The target is a bacterial nucleotidyltransferase, or possibly one domain of it. The binding site spans a short stretch of strands and the helices and loops around them, mixing nonpolar patches with charged side chains. The binder is a nanobody, and both chains are numbered sequentially, without an antibody numbering scheme. All structures and changes in binding described here come from calculation, not experiment.

Target sequence: MKRDGVLRILAANREKLGRFSVKSIALFGSVARDEAVPGSDIDLLVEFSEPVGLFDFIRLKNHLEDLLQAPVDLVTPDALKDRIREKILREAIRAA

Starting nanobody: QVQLVESGGGLVRPGGSLRLSCAASGSISNFHSVGWYRQAPGKQRELVARIYRRGGTDYADSVKGRFTISRDNAKNAVYLQMNSLKPEDTAVYYCNASLSRYTGEDYWGQGTQVTVSS

A model of the two together, with the target as the first chain:
Amino acid sequence: MKRDGVLRILAANREKLGRFSVKSIALFGSVARDEAVPGSDIDLLVEFSEPVGLFDFIRLKNHLEDLLQAPVDLVTPDALKDRIREKILREAIRAA
Amino acid sequence: QVQLVESGGGLVRPGGSLRLSCAASGSISNFHSVGWYRQAPGKQRELVARIYRRGGTDYADSVKGRFTISRDNAKNAVYLQMNSLKPEDTAVYYCNASLSRYTGEDYWGQGTQVTVSS
Repeated sequence: MKRDGVLRILAANREKLGRFSVKSIALFGSVARDEAVPGSDIDLLVEFSEPVGLFDFIRLKNHLEDLLQAPVDLVTPDALKDRIREKILREAIRAA
Repeated sequence: QVQLVESGGGLVRPGGSLRLSCAASGSISNFHSVGWYRQAPGKQRELVARIYRRGGTDYADSVKGRFTISRDNAKNAVYLQMNSLKPEDTAVYYCNASLSRYTGEDYWGQGTQVTVSS
């Protein structure tokens, strides 16, 4: 799936994402750069409006995979490895 | 919260075999990777084997050819088949799971003892 297609789908589903306590969601990685190959994960950076448990995090991940019909690698900024955090934050494109 | 539960440890003579299981409270297929680490008394915890969501595997050099990691999504479990066991394999074996390749967040089981002794 191409970058702009992913961004449109996420933006169109902003209300549903809010039901998962999503404050913002952004695209990064090969899809964000329009360099994705078949089988690439869609890499998403999420911020929550309140802390969520792991089961709710996985529920959101599964919802996003169903929505985008592709594997999703879902992360929060605080959980990113230190070495790569700044690069990912600069690269990320906010969708919703 | 994720709970990982190991089983299958025990006492075995040199040359014997054991099969370790790791079960998760959620779906094991949601993890980017699941692996086994071990820690012997007085030593650092070390990677033994790891299996990735897409099927790739990694092994420590010391266990290649003797240990096999596998995943059964229908049974929601990851297994470590340990053959040709040596006294040097004696350790507590821990299951470890990672949700993403971008994070350092891992989830650990409580461990299961493997003892290889005459």

In the starting model, Y102 of the nanobody's CDR3 lies among the target's F28, D43, D73, V75, I84 and I88. It hydrogen-bonds to D43 and pairs backbone to backbone with K81. Nearby, binder residues S100 and R101 hydrogen-bond to the target's D73, while V2, L99 and Y107 rest against its L54. This nanobody is the first parent sequence, and any mutant that improves on the parent replaces it.

With R53H+L99I+S100N+Y102K, computed binding goes down sharply. The mutant has no reliable pose, so only its parent's contacts can guide us. Histidine is a poor substitute in the salt bridge from R53 of CDR2 to the target's E65, and lysine brings a charge into the largely nonpolar surroundings of Y102.

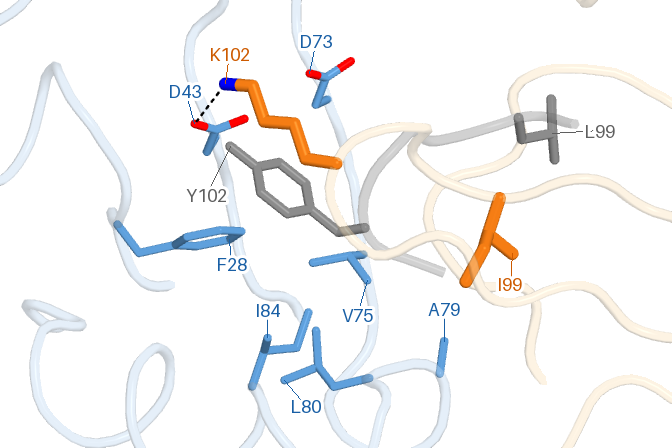
Y102K and L99I near the target's F28, D43, D73 and V75, with old side chains in gray, new ones in orange and target residues in blue. Only one of the repeated predictions is pictured each time, with dashes for its possible hydrogen bonds; the description keeps to bonds found in a majority of the models.

G26V+N30H+Y102I+T103D is predicted to bind far more weakly and cannot be placed with confidence. The CDR1 mutations alter light contact with the target's F55 and packing against I58. In CDR3, isoleucine lacks the tyrosine's ring and hydroxyl, and aspartate puts a charge where T103 met the target's V75 and A79.

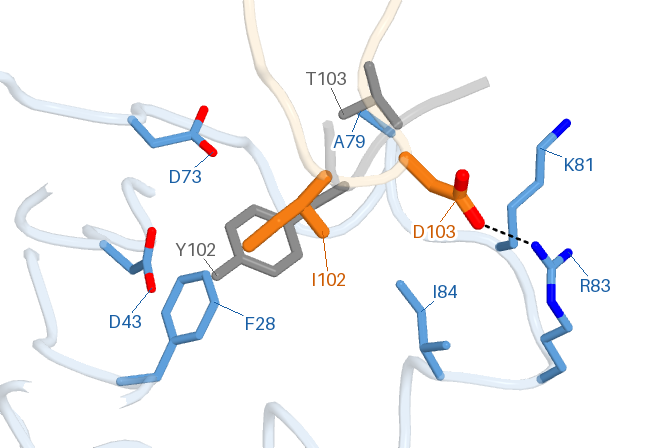
Y102I and T103D with the target's F28, D43, D73 and A79.

The modelled interface deteriorates badly with L99V+T103Y, again leaving the pose uncertain. Valine may be too short to reach the target's L54, or tyrosine too bulky for the space beside V75 and A79.

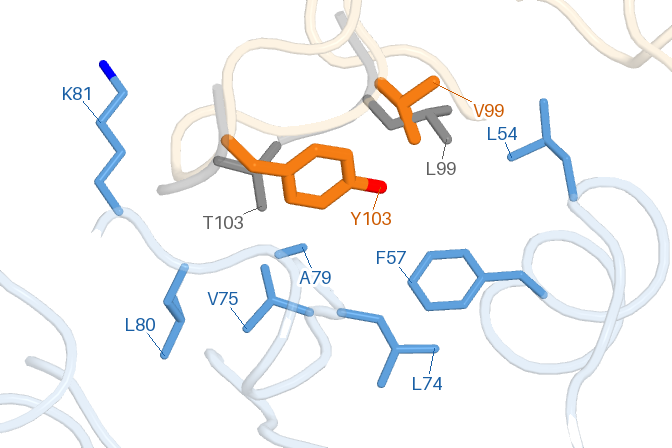
T103Y and L99V with the target's L54, V75 and A79.

For R53H+R101L+Y102F+G104N, the modelled interaction gets much weaker, and no dependable pose emerges. Phenylalanine keeps the ring at 102 but cannot hydrogen-bond to the target's D43. Two arginines also disappear, so the hydroxyl alone cannot be blamed.

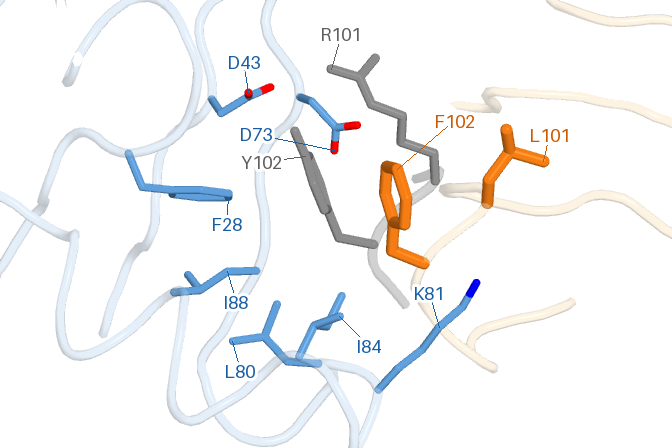
Y102F and R101L laid onto the parent's pose, near the target's F28, D43 and D73.

Y102R+T103I sends computed binding steeply down. Arginine might seem a good partner for the target's D43 and D73, but it probably fits the adjoining nonpolar residues less well than tyrosine. Without a credible pose, this remains an inference.

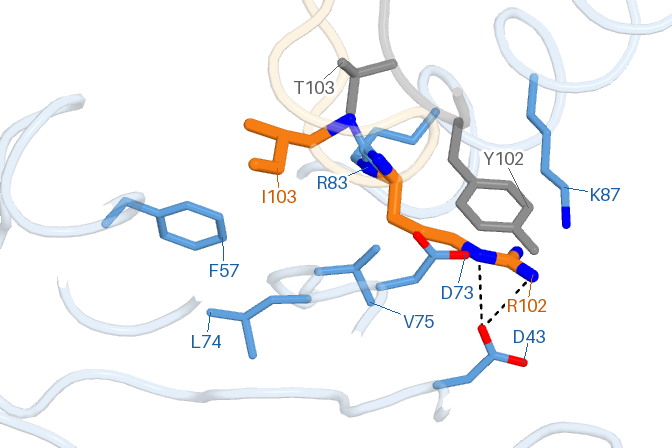
Y102R and T103I with the target's D43, D73 and V75.

Y102M+Y107F is also predicted to bind much more weakly, with no settled pose. Phenylalanine at 107 could in principle still cover the target's L54. Suspicion therefore falls on methionine, which is nonpolar but offers neither a flat ring nor a hydroxyl.

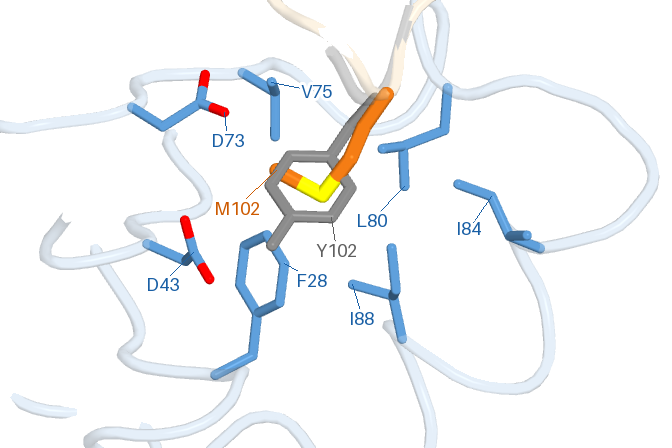
Y102M among the target's F28, D43, V75, I84 and I88.

With N30D+G56S+L99Y+G104D, the modelled interface improves. The binder's D30 stays against the target's I58 and adds a hydrogen bond to N62. The larger Y99 covers both L54 and I58 on that helix, although the binder's V2 and Y107 leave L54. D104 lies against the target's K81, which glycine only grazed, and its negative charge may suit that lysine. S56 makes no lasting contact. The credit is shared, and all four mutations enter the parent sequence.

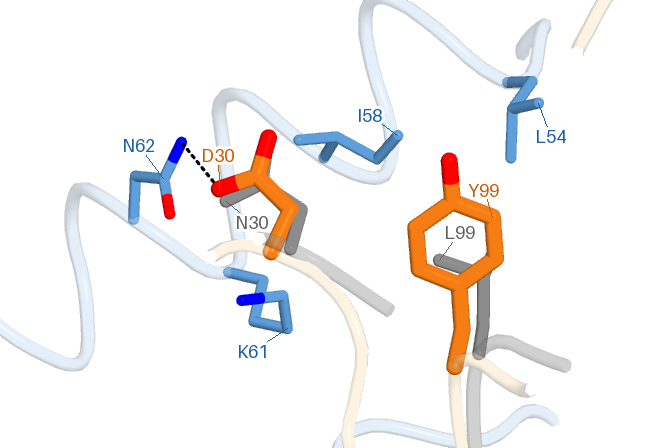
N30D and L99Y with the target's L54, I58, K61 and N62.

R53K+Y102H makes the modelled interaction weaker, and its pose is unreliable. In the parent, R53 pairs with the target's E65 and hydrogen-bonds to the backbone of V72. Lysine keeps the charge but may not manage both, and histidine is a smaller ring than tyrosine.

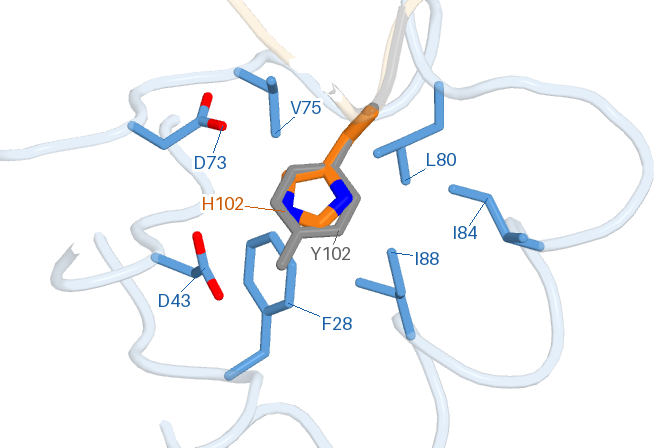
Y102H with the target's F28, D43, D73 and I88.

Computed binding goes down for D30V+Y102H. The binder's V30 still touches the target's I58 but cannot hydrogen-bond to N62. H102 keeps the bonds to the target's D43 and K81, yet loses its packing against D73, V75 and I88. Gains elsewhere, including a salt bridge from the binder's R101 to D73, do not compensate. Filling the pocket seems to matter alongside hydrogen bonding.

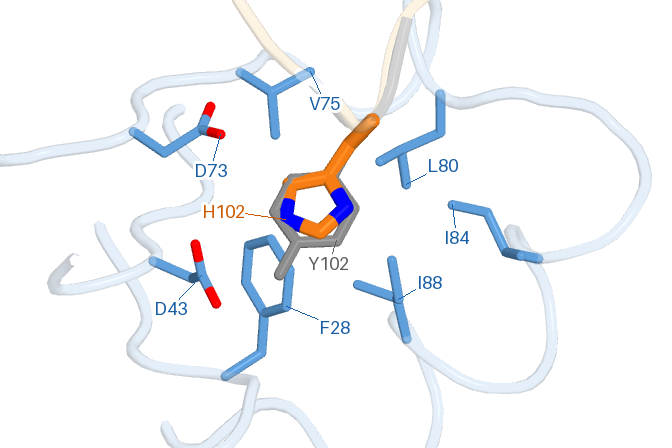
Y102H beside the target's F28, D43, V75 and I84.

The modelled interface deteriorates severely with R54S+S100D+R101S+Y102E, and the nanobody finds no convincing position. Two positive charges are removed and two negative ones arrive near the target's D43 and D73, making repulsion a likely cause.

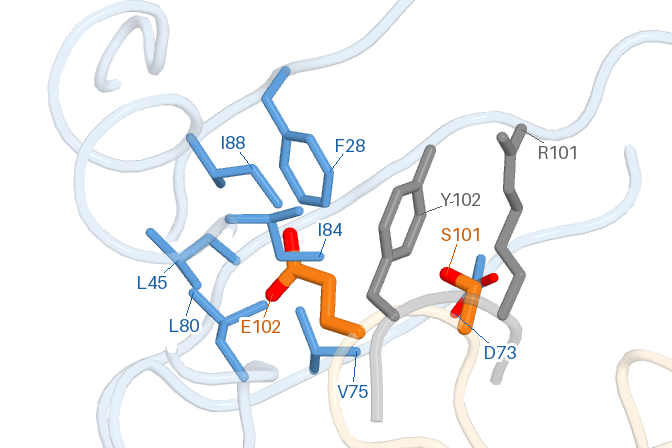
Y102E and R101S laid onto the parent's pose, near the target's F28, D73 and V75.

D30Y+R53K+Y102D+T103V is predicted to bind far more weakly. No pose is trustworthy, but a short, acidic side chain at 102 would probably leave the pocket empty while facing the target's aspartates. The other mutations may add to the loss.

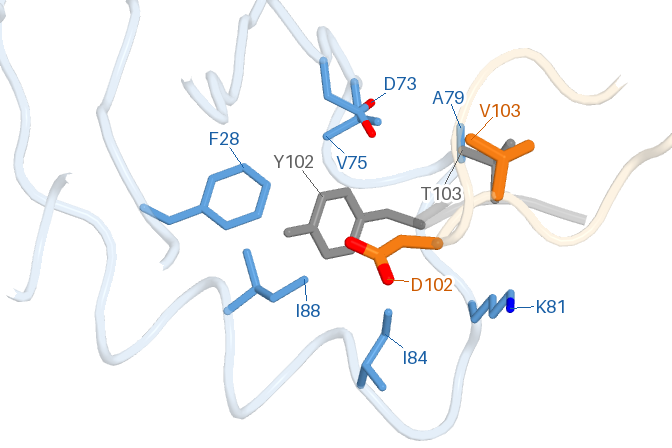
Y102D and T103V laid onto the parent's pose, near the target's F28, D73, V75 and A79.

Under R53G+Y99Q, the modelled interaction gets much weaker and the pose becomes uncertain. Glycine removes the side chain that reached the target's E65 and V72, while glutamine is a poor cover for nonpolar L54 and I58. Evidently, keeping the binder's Y102 is not enough.

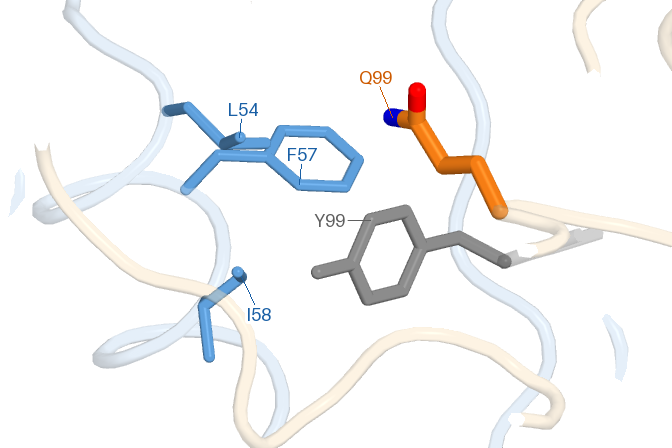
Y99Q with the target's L54, F57 and I58.

Computed binding drops heavily with D30E+S100V+R101A+Y102H, which has no secure pose. The fall exceeds those of the earlier Y102H mutants, hinting that the accompanying mutations matter. Valine lacks the serine hydroxyl available to the target's D73, and alanine removes a positive charge nearby.

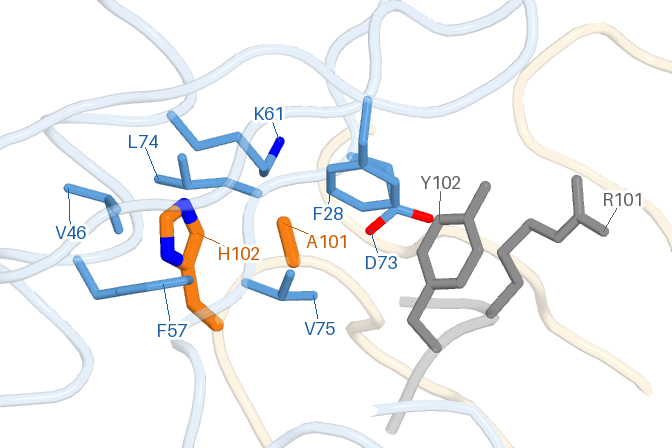
Y102H and R101A laid onto the parent's pose, near the target's F28, D73 and V75.

R54H+Y102L is predicted to bind more weakly. In CDR2, H54 gives up the arginine's hydrogen bond to the backbone of the target's G39 and only brushes D41 and P71. L102 still meets the target's F28, D73 and V75 and keeps the backbone bond to K81, but loses D43, I84 and I88. A nonpolar side chain thus does only part of the tyrosine's work.

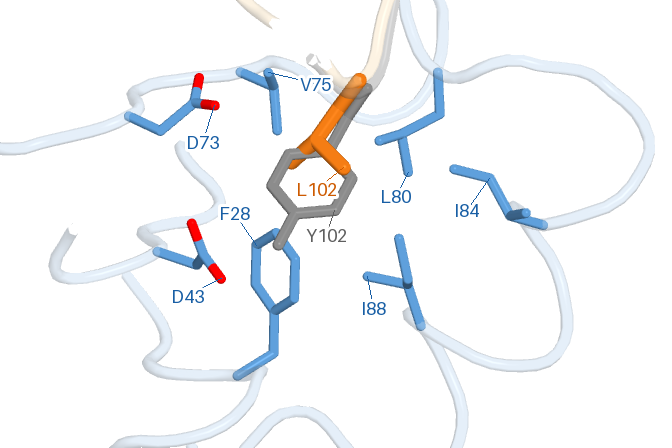
Y102L with the target's F28, D43, V75, I84 and I88.

Computed binding goes up with R54G+D106Q. Neither new residue touches the target steadily, so direct contacts do not explain the gain. Elsewhere, the binder's V2 returns to the target's L54, Y99 shifts from I58 to F57, and T103 trades contact with V75 for a hydrogen bond to the backbone of A79. Both mutations are carried forward. The bond to the target's G39 appears dispensable, which points to Y102L as the likelier problem in the previous mutant.

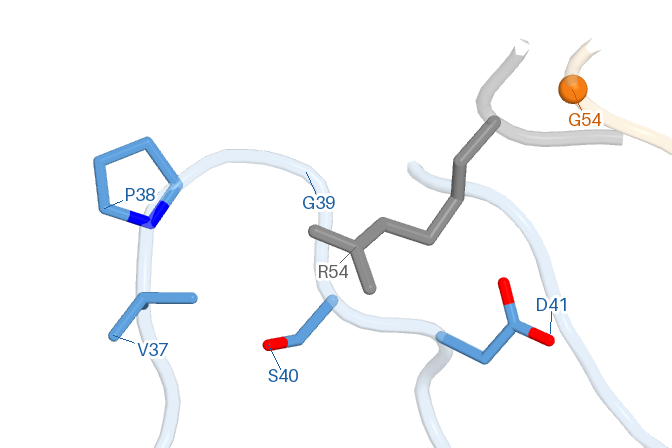
R54G beside the target's P38, G39, S40 and D41.

For S33Y+E105Q, the modelled interaction gets stronger. The binder's Y33 has no steady target contact, and Q105 loses the glutamate's faint touch on the target's A79. However, H32 in CDR1 now hydrogen-bonds to the target's D41, K61 and the backbone of V72. The neighboring tyrosine may help position it, though neither mutation is tested alone. A few contacts fade, including the binder's V2 with the target's L54. This mutant becomes the parent sequence.

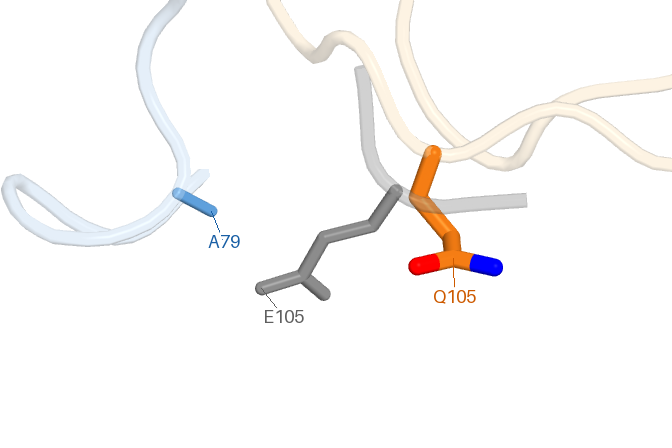
E105Q near the target's A79.

R101V+Y102F makes the modelled interface deteriorate greatly, with no dependable pose. In this parent, R101 forms salt bridges with the target's D43 and D73, and Y102 hydrogen-bonds to D43. Neither new side chain can do these jobs, which probably leaves the acidic patch short of partners.

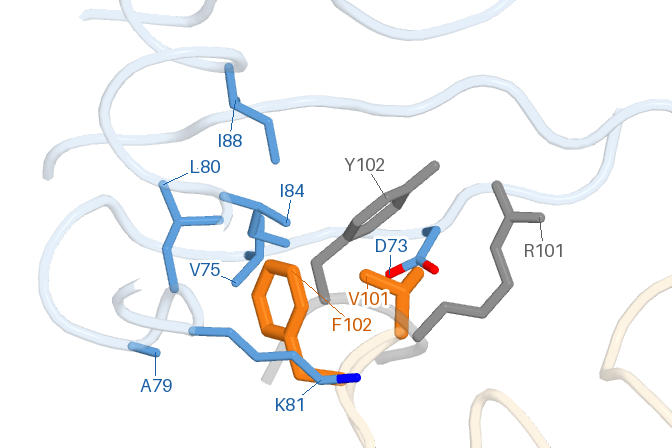
Y102F and R101V laid onto the parent's pose, near the target's D73, V75, I84 and I88.

H32Y+Y99R is predicted to bind much more weakly. The parent's H32 bonds to the target's D41, K61, V72 and D73, whereas Y32 holds no steady contact, perhaps because it is too large for that polar niche. R99 keeps the target's L54 but loses I58 and a backbone hydrogen bond to K61. The binder's R101 also loses its salt bridge to D73.

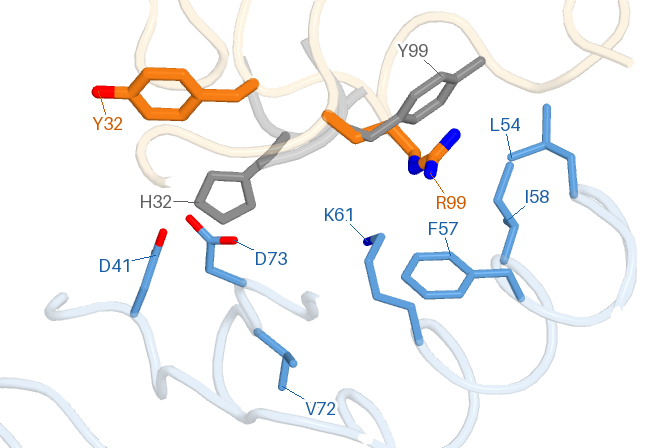
Y99R and H32Y with the target's D41, L54, I58, K61 and D73.

The best design carries N30D+S33Y+R54G+G56S+L99Y+G104D+E105Q+D106Q. It is predicted to bind far more tightly than the starting nanobody, with moderate confidence in the modelled interface.

Final nanobody: QVQLVESGGGLVRPGGSLRLSCAASGSISDFHYVGWYRQAPGKQRELVARIYRGGSTDYADSVKGRFTISRDNAKNAVYLQMNSLKPEDTAVYYCNASYSRYTDQQYWGQGTQVTVSS

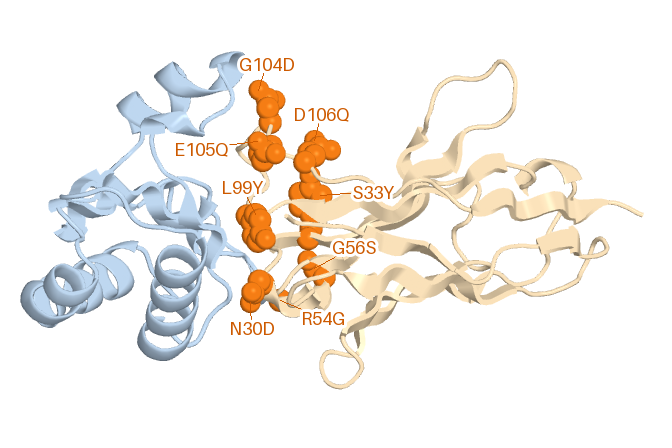
The final complex, with the target in pale blue, the nanobody in pale orange and side chains that differ from the start as orange spheres.

The predictions favor a tyrosine at binder position 102, with its ring among the target's F28, I84 and I88 and its hydroxyl available to D43. Every mutant that replaces it fares worse, although each carries other mutations too. The acidic patch of D41, D43 and D73 appears to want hydrogen-bond donors and positive charge, supplied by the binder's H32, S100 and R101. The helix bearing L54 and I58 suits a broad aromatic residue at binder position 99, with an aspartate at 30 alongside. The models also favor keeping the binder's R53 opposite E65, a small threonine at 103 against A79, and an aspartate at 104 beside K81.

They argue against acidic residues facing the target's aspartates, smaller or charged substitutes for the binder's Y102, glutamine or arginine at 99, and extra bulk at 32. Binder positions 33, 54, 105 and 106 tolerate change without making steady contacts of their own, and may help by letting the contacting residues settle into place.